User: A conserved serine, the attachment point for an acyl carrier protein's phosphopantetheine arm, sits in the site this 67-residue minibinder faces.

The target is acyl carrier protein from Pseudomonadota: MNARDPVELARAALLGVAPDLAGERIEPDTPFRDQFDFDSMDFMHFVAGLAKTTGLDIPERDYPRLQSLRDCARYLEEHGWRAA

The starting binder is: MSIEEEIEELLEEVERLYEEAKKDPRLRKKLKEMRNKLFDMVMENGASKELFKKVVELVKKVYELLR

Here is the predicted structure of the unmutated complex.
Amino acid sequence: MNARDPVELARAALLGVAPDLAGERIEPDTPFRDQFDFDSMDFMHFVAGLAKTTGLDIPERDYPRLQSLRDCARYLEEHGWRAA
Amino acid sequence: MSIEEEIEELLEEVERLYEEAKKDPRLRKKLKEMRNKLFDMVMENGASKELFKKVVELVKKVYELLR
């Protein structure tokens, strides 16, 4: 696993909230709430974990941009997180 | 009425229900439903920075009550 890969960072944060998804295929372009049971607190715990791992300050207004693995990866890259 | 005014009204409604649900556990299922509706509205429509913060803060308070 590449610890600097933004998709893998988002996946790790997701597994921190929902460990029963370990070993499951998670479609990167599909919103979390459209793939599995994921309510408001699940999402907020996910964002908190993502922020902690990356060190980013994620303002609440940006939450709509973090609804799938791909969206999260794009957000991280846009805000200075790079695989290189 | 604007979407932001609709969100503000729902926020106030959830705040009132939160206070009542502290005293009446039978209201906690409805409180959870209304909390999720409020959060979905801001996620789908956006809101001002200040309003979004208020919504998130309330969602956390409700979580602590229902934990």

How do they meet?

Expert: Every structure and binding effect here is computed, and none is measured. The serine is target S40, which hydrogen-bonds to binder R35 and N36. The binder's second and third helices cover a largely nonpolar patch that includes target M41, F43, M44, Y63 and P64. Salt bridges join binder R35 to target D39, and binder D40 and E44 to target R33.

User: The first round changes the binder from D to N at position 40 and Y to H at position 63. D40 pairs with target R33, and binder Y63 rests on target M41. I only have budget for variants that improve binding. Does this one qualify?

Expert: It qualifies; predicted binding goes up. Binder N40 only grazes target R33, while H63 stays against target M41. The lost salt bridge seems dispensable, though neither mutation can be credited alone. Both carry forward in the running best.

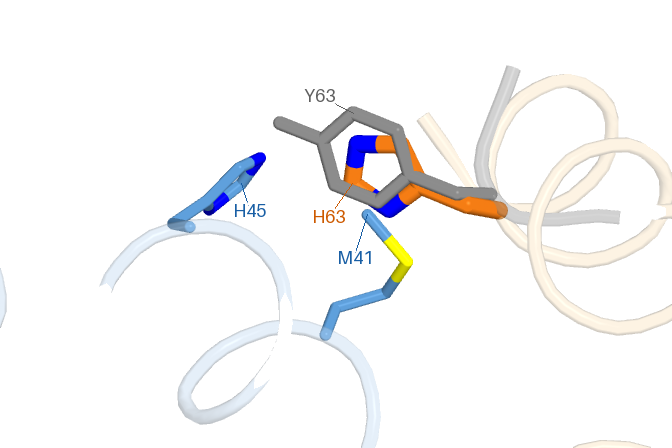
Y to H at position 63 near target M41 and H45, with the old side chain gray, the new one orange and target residues blue. Each close-up shows one of several predicted models, with close polar atoms joined by dashes; the text follows the consensus of the predictions, so the two can differ.

User: Binder V56 lies against target M44, E60 and Y63. Claim: V to I at position 56 makes a better binder than the running best. Agree or disagree?

Expert: Disagree; it is predicted to bind worse. I56 touches the same residues, but binder F39 loses target M44 and binder V59 loses target M41. The extra carbon may push neighbouring surfaces apart, so valine stays.

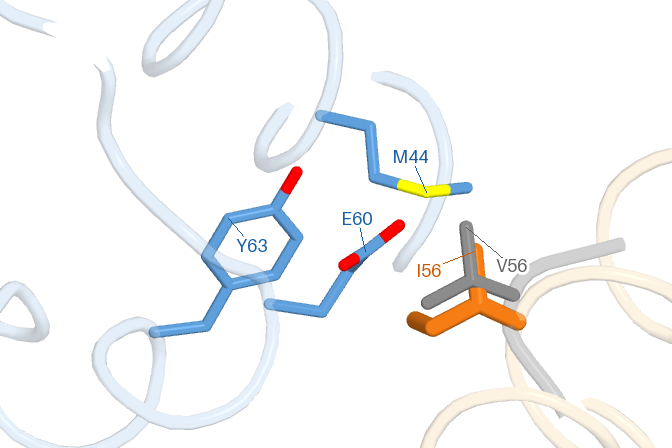
V to I at position 56, with target M44, E60 and Y63.

User: Binder H63 leans on target M41. Does H to N at position 63 impair binding?

Expert: Yes, modelled binding is impaired. N63 keeps that contact and adds a hydrogen bond to target S40, but binder R35 and N36 lose theirs to the serine, and binder V59 leaves target M41. The new bond appears to displace a more useful arrangement.

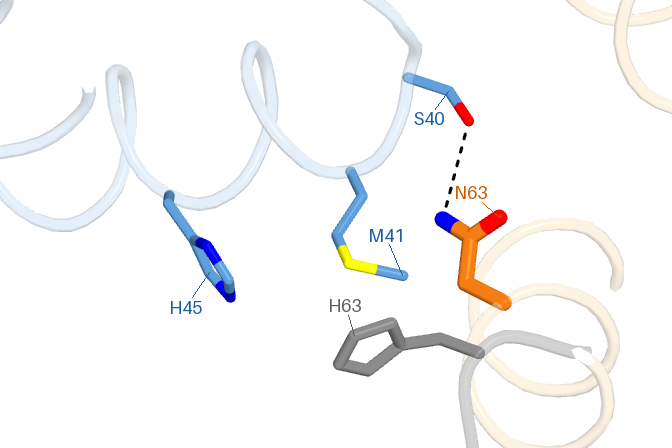
H to N at position 63, with target S40, M41 and H45.

User: Take F to Y at position 39 with M to F at position 43. Binder F39 sits among target S40, F43, M44 and Y63. Binder M43 contacts target F43, Y63, P64 and Q67, with a backbone hydrogen bond to that glutamine. State whether the pair is favourable or unfavourable.

Expert: Strongly unfavourable, by prediction. The binder can no longer be placed reliably, so there are no new contacts to interpret. Both mutations add bulk in the middle of the interface, and either could crowd it.

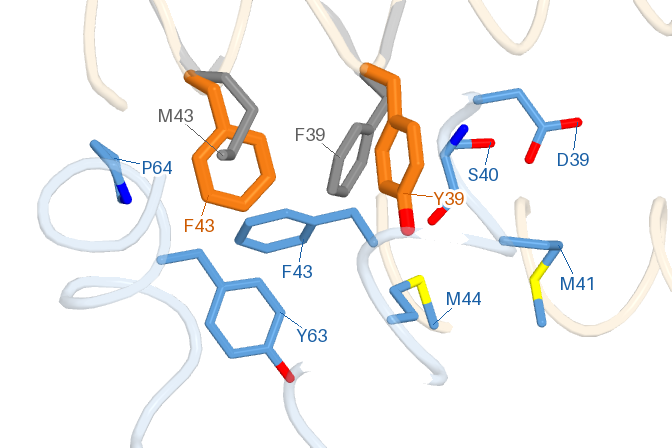
F to Y at position 39 and M to F at position 43, overlaid on the earlier pose, with target S40, F43, M44, Y63 and P64.

User: Binder A47 is in a loop and makes no lasting contact with the target. Is A to E at position 47 likely to strengthen binding?

Expert: No, it is expected to weaken it. E47 finds no steady partner either, and binder F52 loses contact with target R61. The contacts don't explain how the loop mutation causes this.

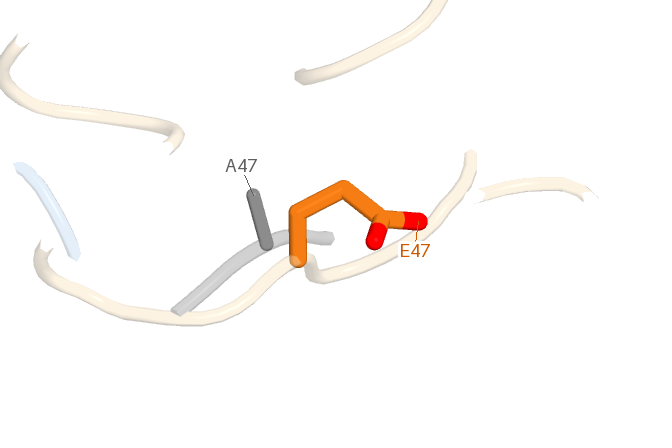
A to E at position 47, with no target residue near enough to draw.

User: Binder N36 hydrogen-bonds to target S40. How does N to D at position 36 stack up against the running best?

Expert: Far ahead of it in predicted binding, and it becomes the running best. D36 keeps the bond to target S40 and adds one to its backbone, while binder K32 gains a salt bridge to target D39. The serine starts a helix, where exposed backbone NH groups suit a carboxylate. That probably outweighs the repulsion from nearby target D39.

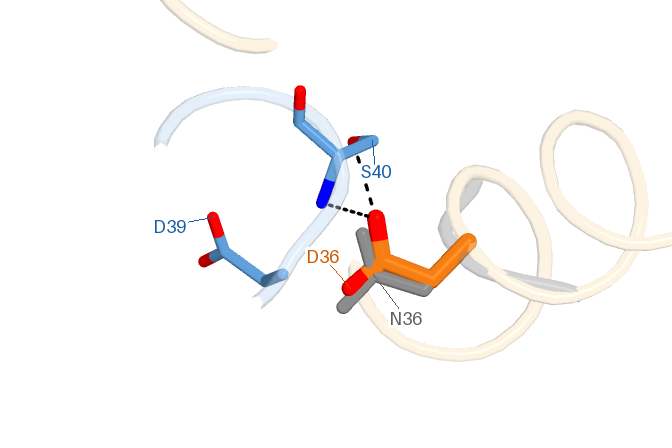
N to D at position 36, with target D39 and S40.

User: Next is D to R at position 36, replacing the aspartate bonded to target S40 with a positive charge near target D39. My budget covers only improvements. Does it qualify?

Expert: It doesn't; computed binding drops sharply. R36 holds no steady target contact. Binder K32 and R35 lose their salt bridges to target D39, and R35 also loses its bond to target S40. A short hydrogen-bond acceptor seems to matter more here than an opposite charge.

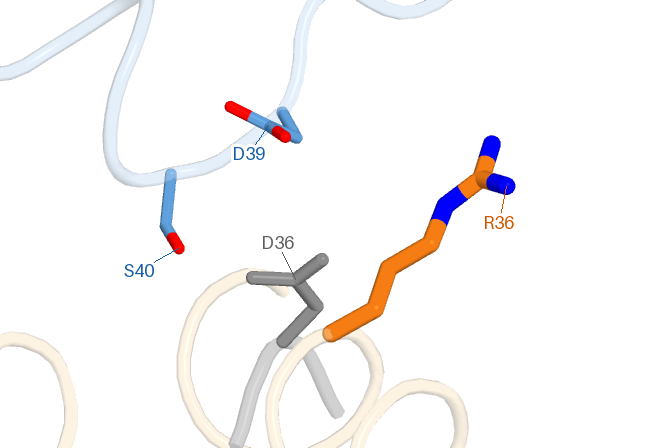
D to R at position 36, with target D39 and S40.

User: Binder F39 touches target S40, F43 and M44, and binder N40 lies against target R33. Claim: F to P at position 39 with N to E at position 40 beats the running best. Agree or disagree?

Expert: Disagree; predicted binding is much worse, with no dependable bound arrangement. Proline removes the aromatic ring and tends to disrupt helices, making it the likelier cause, but this round cannot separate the mutations.

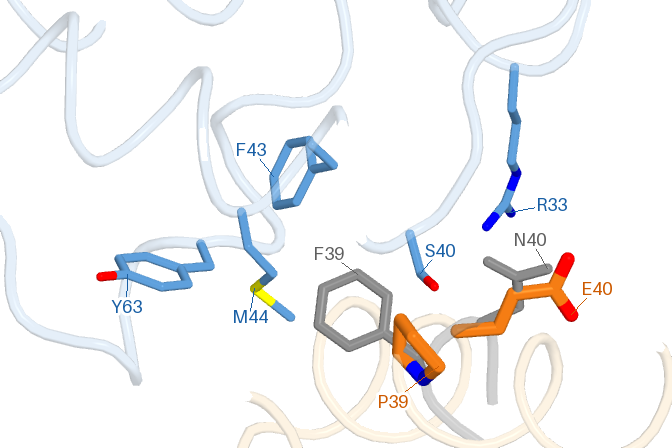
F to P at position 39 and N to E at position 40, with target R33, S40, F43, M44 and Y63.

User: Does F to Y at position 39 alone impair binding? It adds a hydroxyl to the ring that meets target S40, F43 and M44.

Expert: Yes, predicted binding is severely impaired, and the binder's placement becomes uncertain. The hydroxyl probably lacks room or a hydrogen-bond partner in this mostly nonpolar spot. This mutation could be enough to explain its earlier result alongside M to F at position 43.

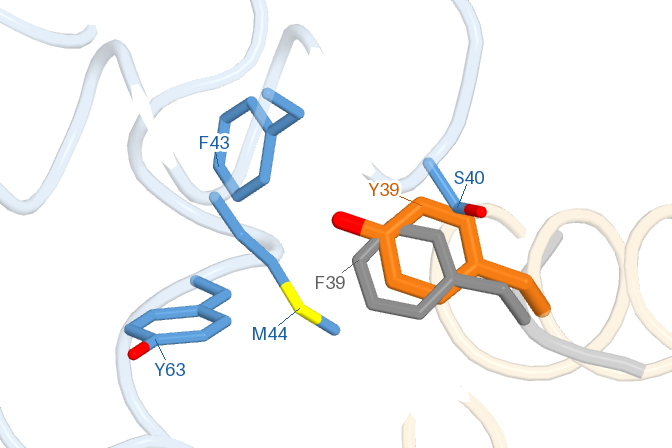
F to Y at position 39, with target S40, F43, M44 and Y63.

User: Binder K32 forms a salt bridge with target D39, and binder H63 contacts target M41. Is K to N at position 32 with H to S at position 63 favourable or unfavourable?

Expert: Very unfavourable for modelled binding. N32 has no lasting target contact, though S63 still touches target M41. Binder V56 picks up target Y63, and binder K49 is no longer close to the like-charged target R61. However, binder N40 loses target R33, and binder M43 loses its backbone bond to target Q67. The missing salt bridge plausibly contributes, but so might the smaller residue at 63.

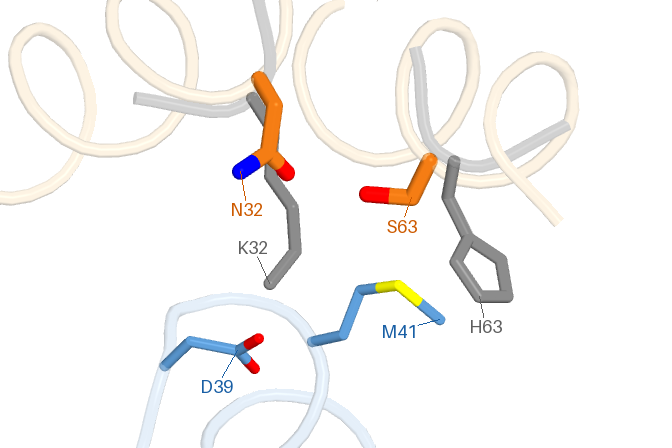
K to N at position 32 and H to S at position 63, with target D39 and M41.

User: Binder V56 now rests on target M44 and E60. Is V to S at position 56 likely to strengthen binding?

Expert: No, the prediction is weaker binding. S56 still touches target M44 and hydrogen-bonds to target E60. Binder V59 and K60 gain contacts with target S40 and M41 respectively, but binder M43 loses its backbone bond to target Q67. Since isoleucine also fell behind, this position seems to prefer a nonpolar group of valine's size.

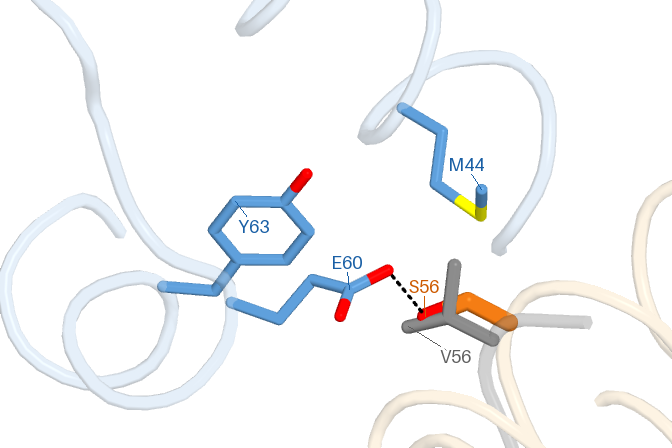
V to S at position 56, with target M44, E60 and Y63.

User: Binder D36 bonds to target S40, and binder M43 lies among target F43, Y63, P64 and Q67. How does D to Y at position 36 with M to G at position 43 compare with the running best?

Expert: Far behind it in the predictions, which yield no trustworthy complex. Tyrosine replaces the carboxylate with a bulky ring, while glycine removes a packing side chain and may loosen the helix. Either could be responsible.

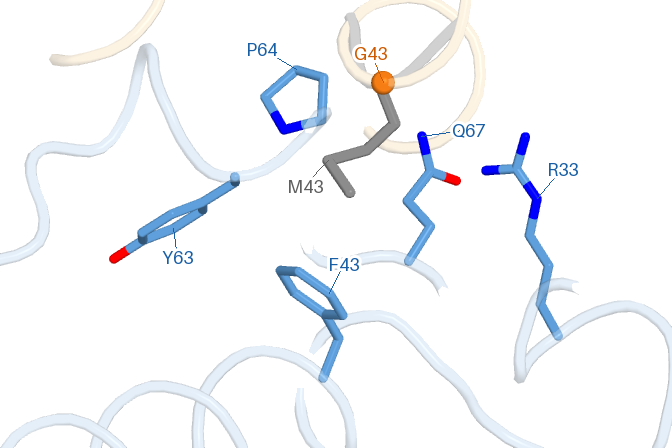
M to G at position 43, overlaid on the earlier pose, with target R33, F43, Y63, P64 and Q67.

User: D to F at position 36 changes only the residue bonded to target S40 and its backbone. I can still fund only improvements. Does it qualify?

Expert: It doesn't; expected binding falls steeply, and no reliable placement emerges. Phenylalanine cannot supply those hydrogen bonds and, like arginine, is probably too large for the spot.

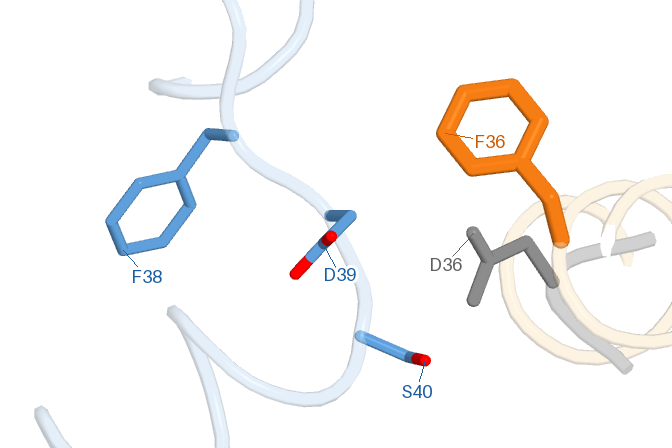
D to F at position 36, with target F38, D39 and S40.

User: Binder R35 pairs with target D39 and hydrogen-bonds to target S40. Claim: R to W at position 35 binds better than the running best. Agree or disagree?

Expert: Disagree; it is computed to bind far worse, and how it would sit on the target is unclear. Tryptophan cannot form the salt bridge, and its rigid rings likely fit this polar edge poorly.

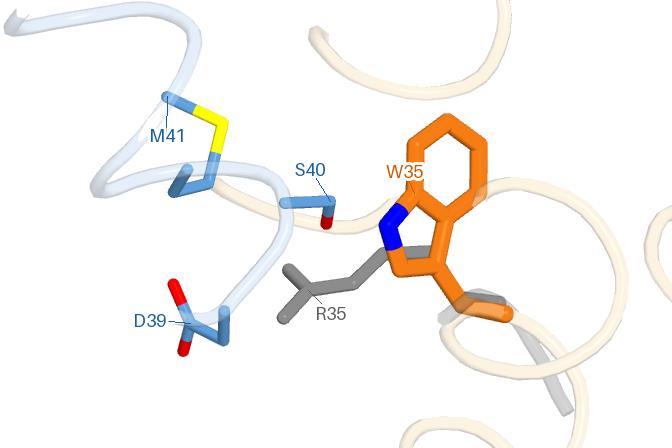
R to W at position 35, overlaid on the earlier pose, with target D39, S40 and M41.

User: Binder M43 reaches target F43, Y63, P64 and Q67. Does M to I at position 43 impair binding?

Expert: Yes, predicted binding is impaired. I43 retains target Y63, P64 and Q67, but loses target F43 and the backbone bond to the glutamine. A shorter, branched side chain apparently cannot match methionine's reach.

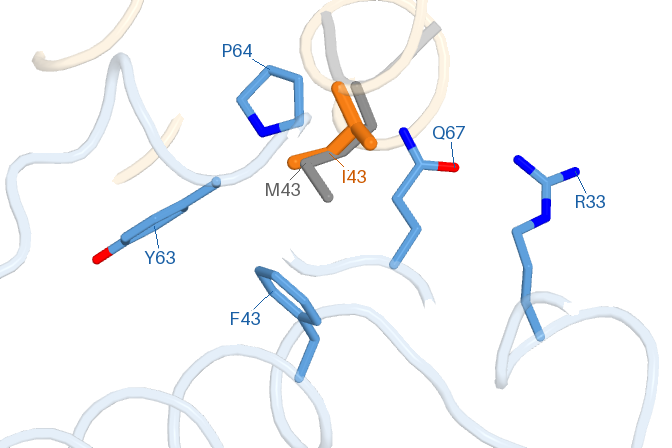
M to I at position 43, with target R33, F43, Y63, P64 and Q67.

User: Binder V42 only brushes target P64. State whether V to A at position 42 is favourable or unfavourable.

Expert: Unfavourable, as modelled. A42 has no steady target contact, and the interface rearranges. Gains include a salt bridge from binder K60 to target E60, but binder F52 loses target R61 and binder V59 loses target M41. Valine may help position the binder's helices against each other.

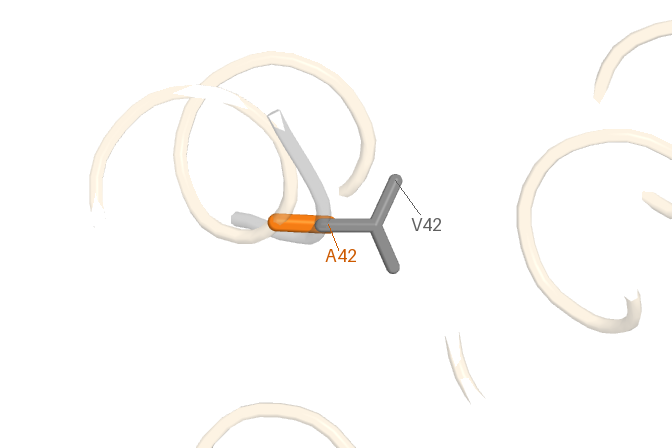
V to A at position 42, with no target residue near enough to draw.

User: Binder V59 nestles against target M41 and M44. Is V to A at position 59 likely to strengthen binding?

Expert: No, it is predicted to weaken it. A59 scarcely reaches either methionine, probably leaving a gap in the nonpolar packing.

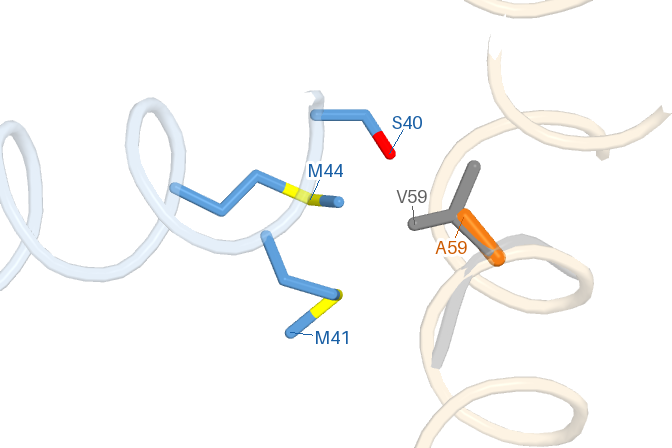
V to A at position 59, with target S40, M41 and M44.

User: Binder E44 makes a salt bridge with target R33. How does E to D at position 44 stack up against the running best?

Expert: Ahead of it in computed binding, so the mutation is kept. D44 makes the same salt bridge. A shorter side chain may give up less freedom in forming it, but the contacts alone don't explain the gain.

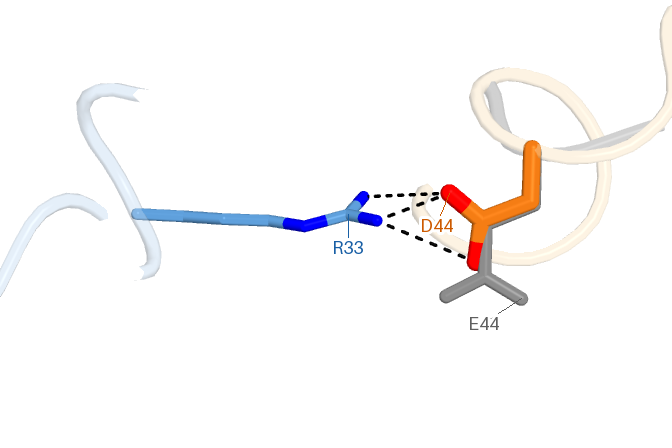
E to D at position 44, with target R33.

User: Which design is best overall?

Expert: The one combining N to D at position 36, D to N at position 40, E to D at position 44 and Y to H at position 63. It is predicted to bind far better than the start, with a confidently modelled interface.

Its sequence is: MSIEEEIEELLEEVERLYEEAKKDPRLRKKLKEMRDKLFNMVMDNGASKELFKKVVELVKKVHELLR

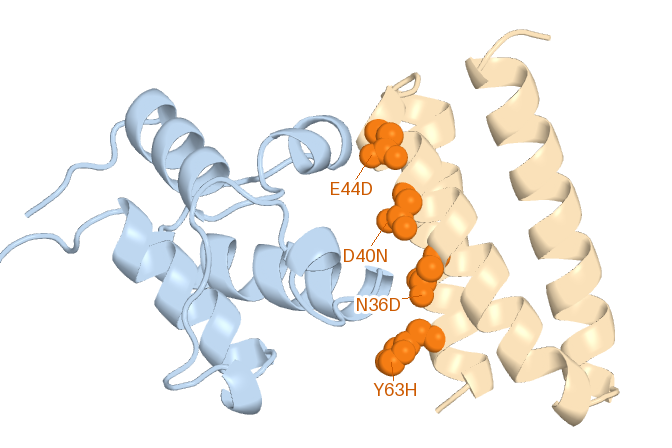
The whole final complex, with the target pale blue, the binder pale orange and side chains that differ from the start as orange spheres.

User: What does this target want from a binder?

Expert: Around target D39 and S40, the predictions favour aspartate at binder position 36 to accept hydrogen bonds from the serine and its backbone, with positive K32 and R35 pairing with the target's aspartate.

Across the nonpolar patch, they favour phenylalanine at binder position 39, a long, flexible methionine at 43, and valines at 56 and 59, with V42 in apparent support. Binder F52 and K60 also pack against the target but were never varied. Target R33 suits binder D44, with N40 hydrogen-bonding alongside, and target M41 suits binder H63, although N40 and H63 showed their gain only together.

The predictions argue against large residues at binder position 36, tryptophan at 35, tyrosine and probably proline at 39, isoleucine at 43, alanine at 42 or 59, glutamate at 47, and a larger or polar residue at 56. They also argue against adding a hydrogen bond at the cost of those already made to target S40 or Q67.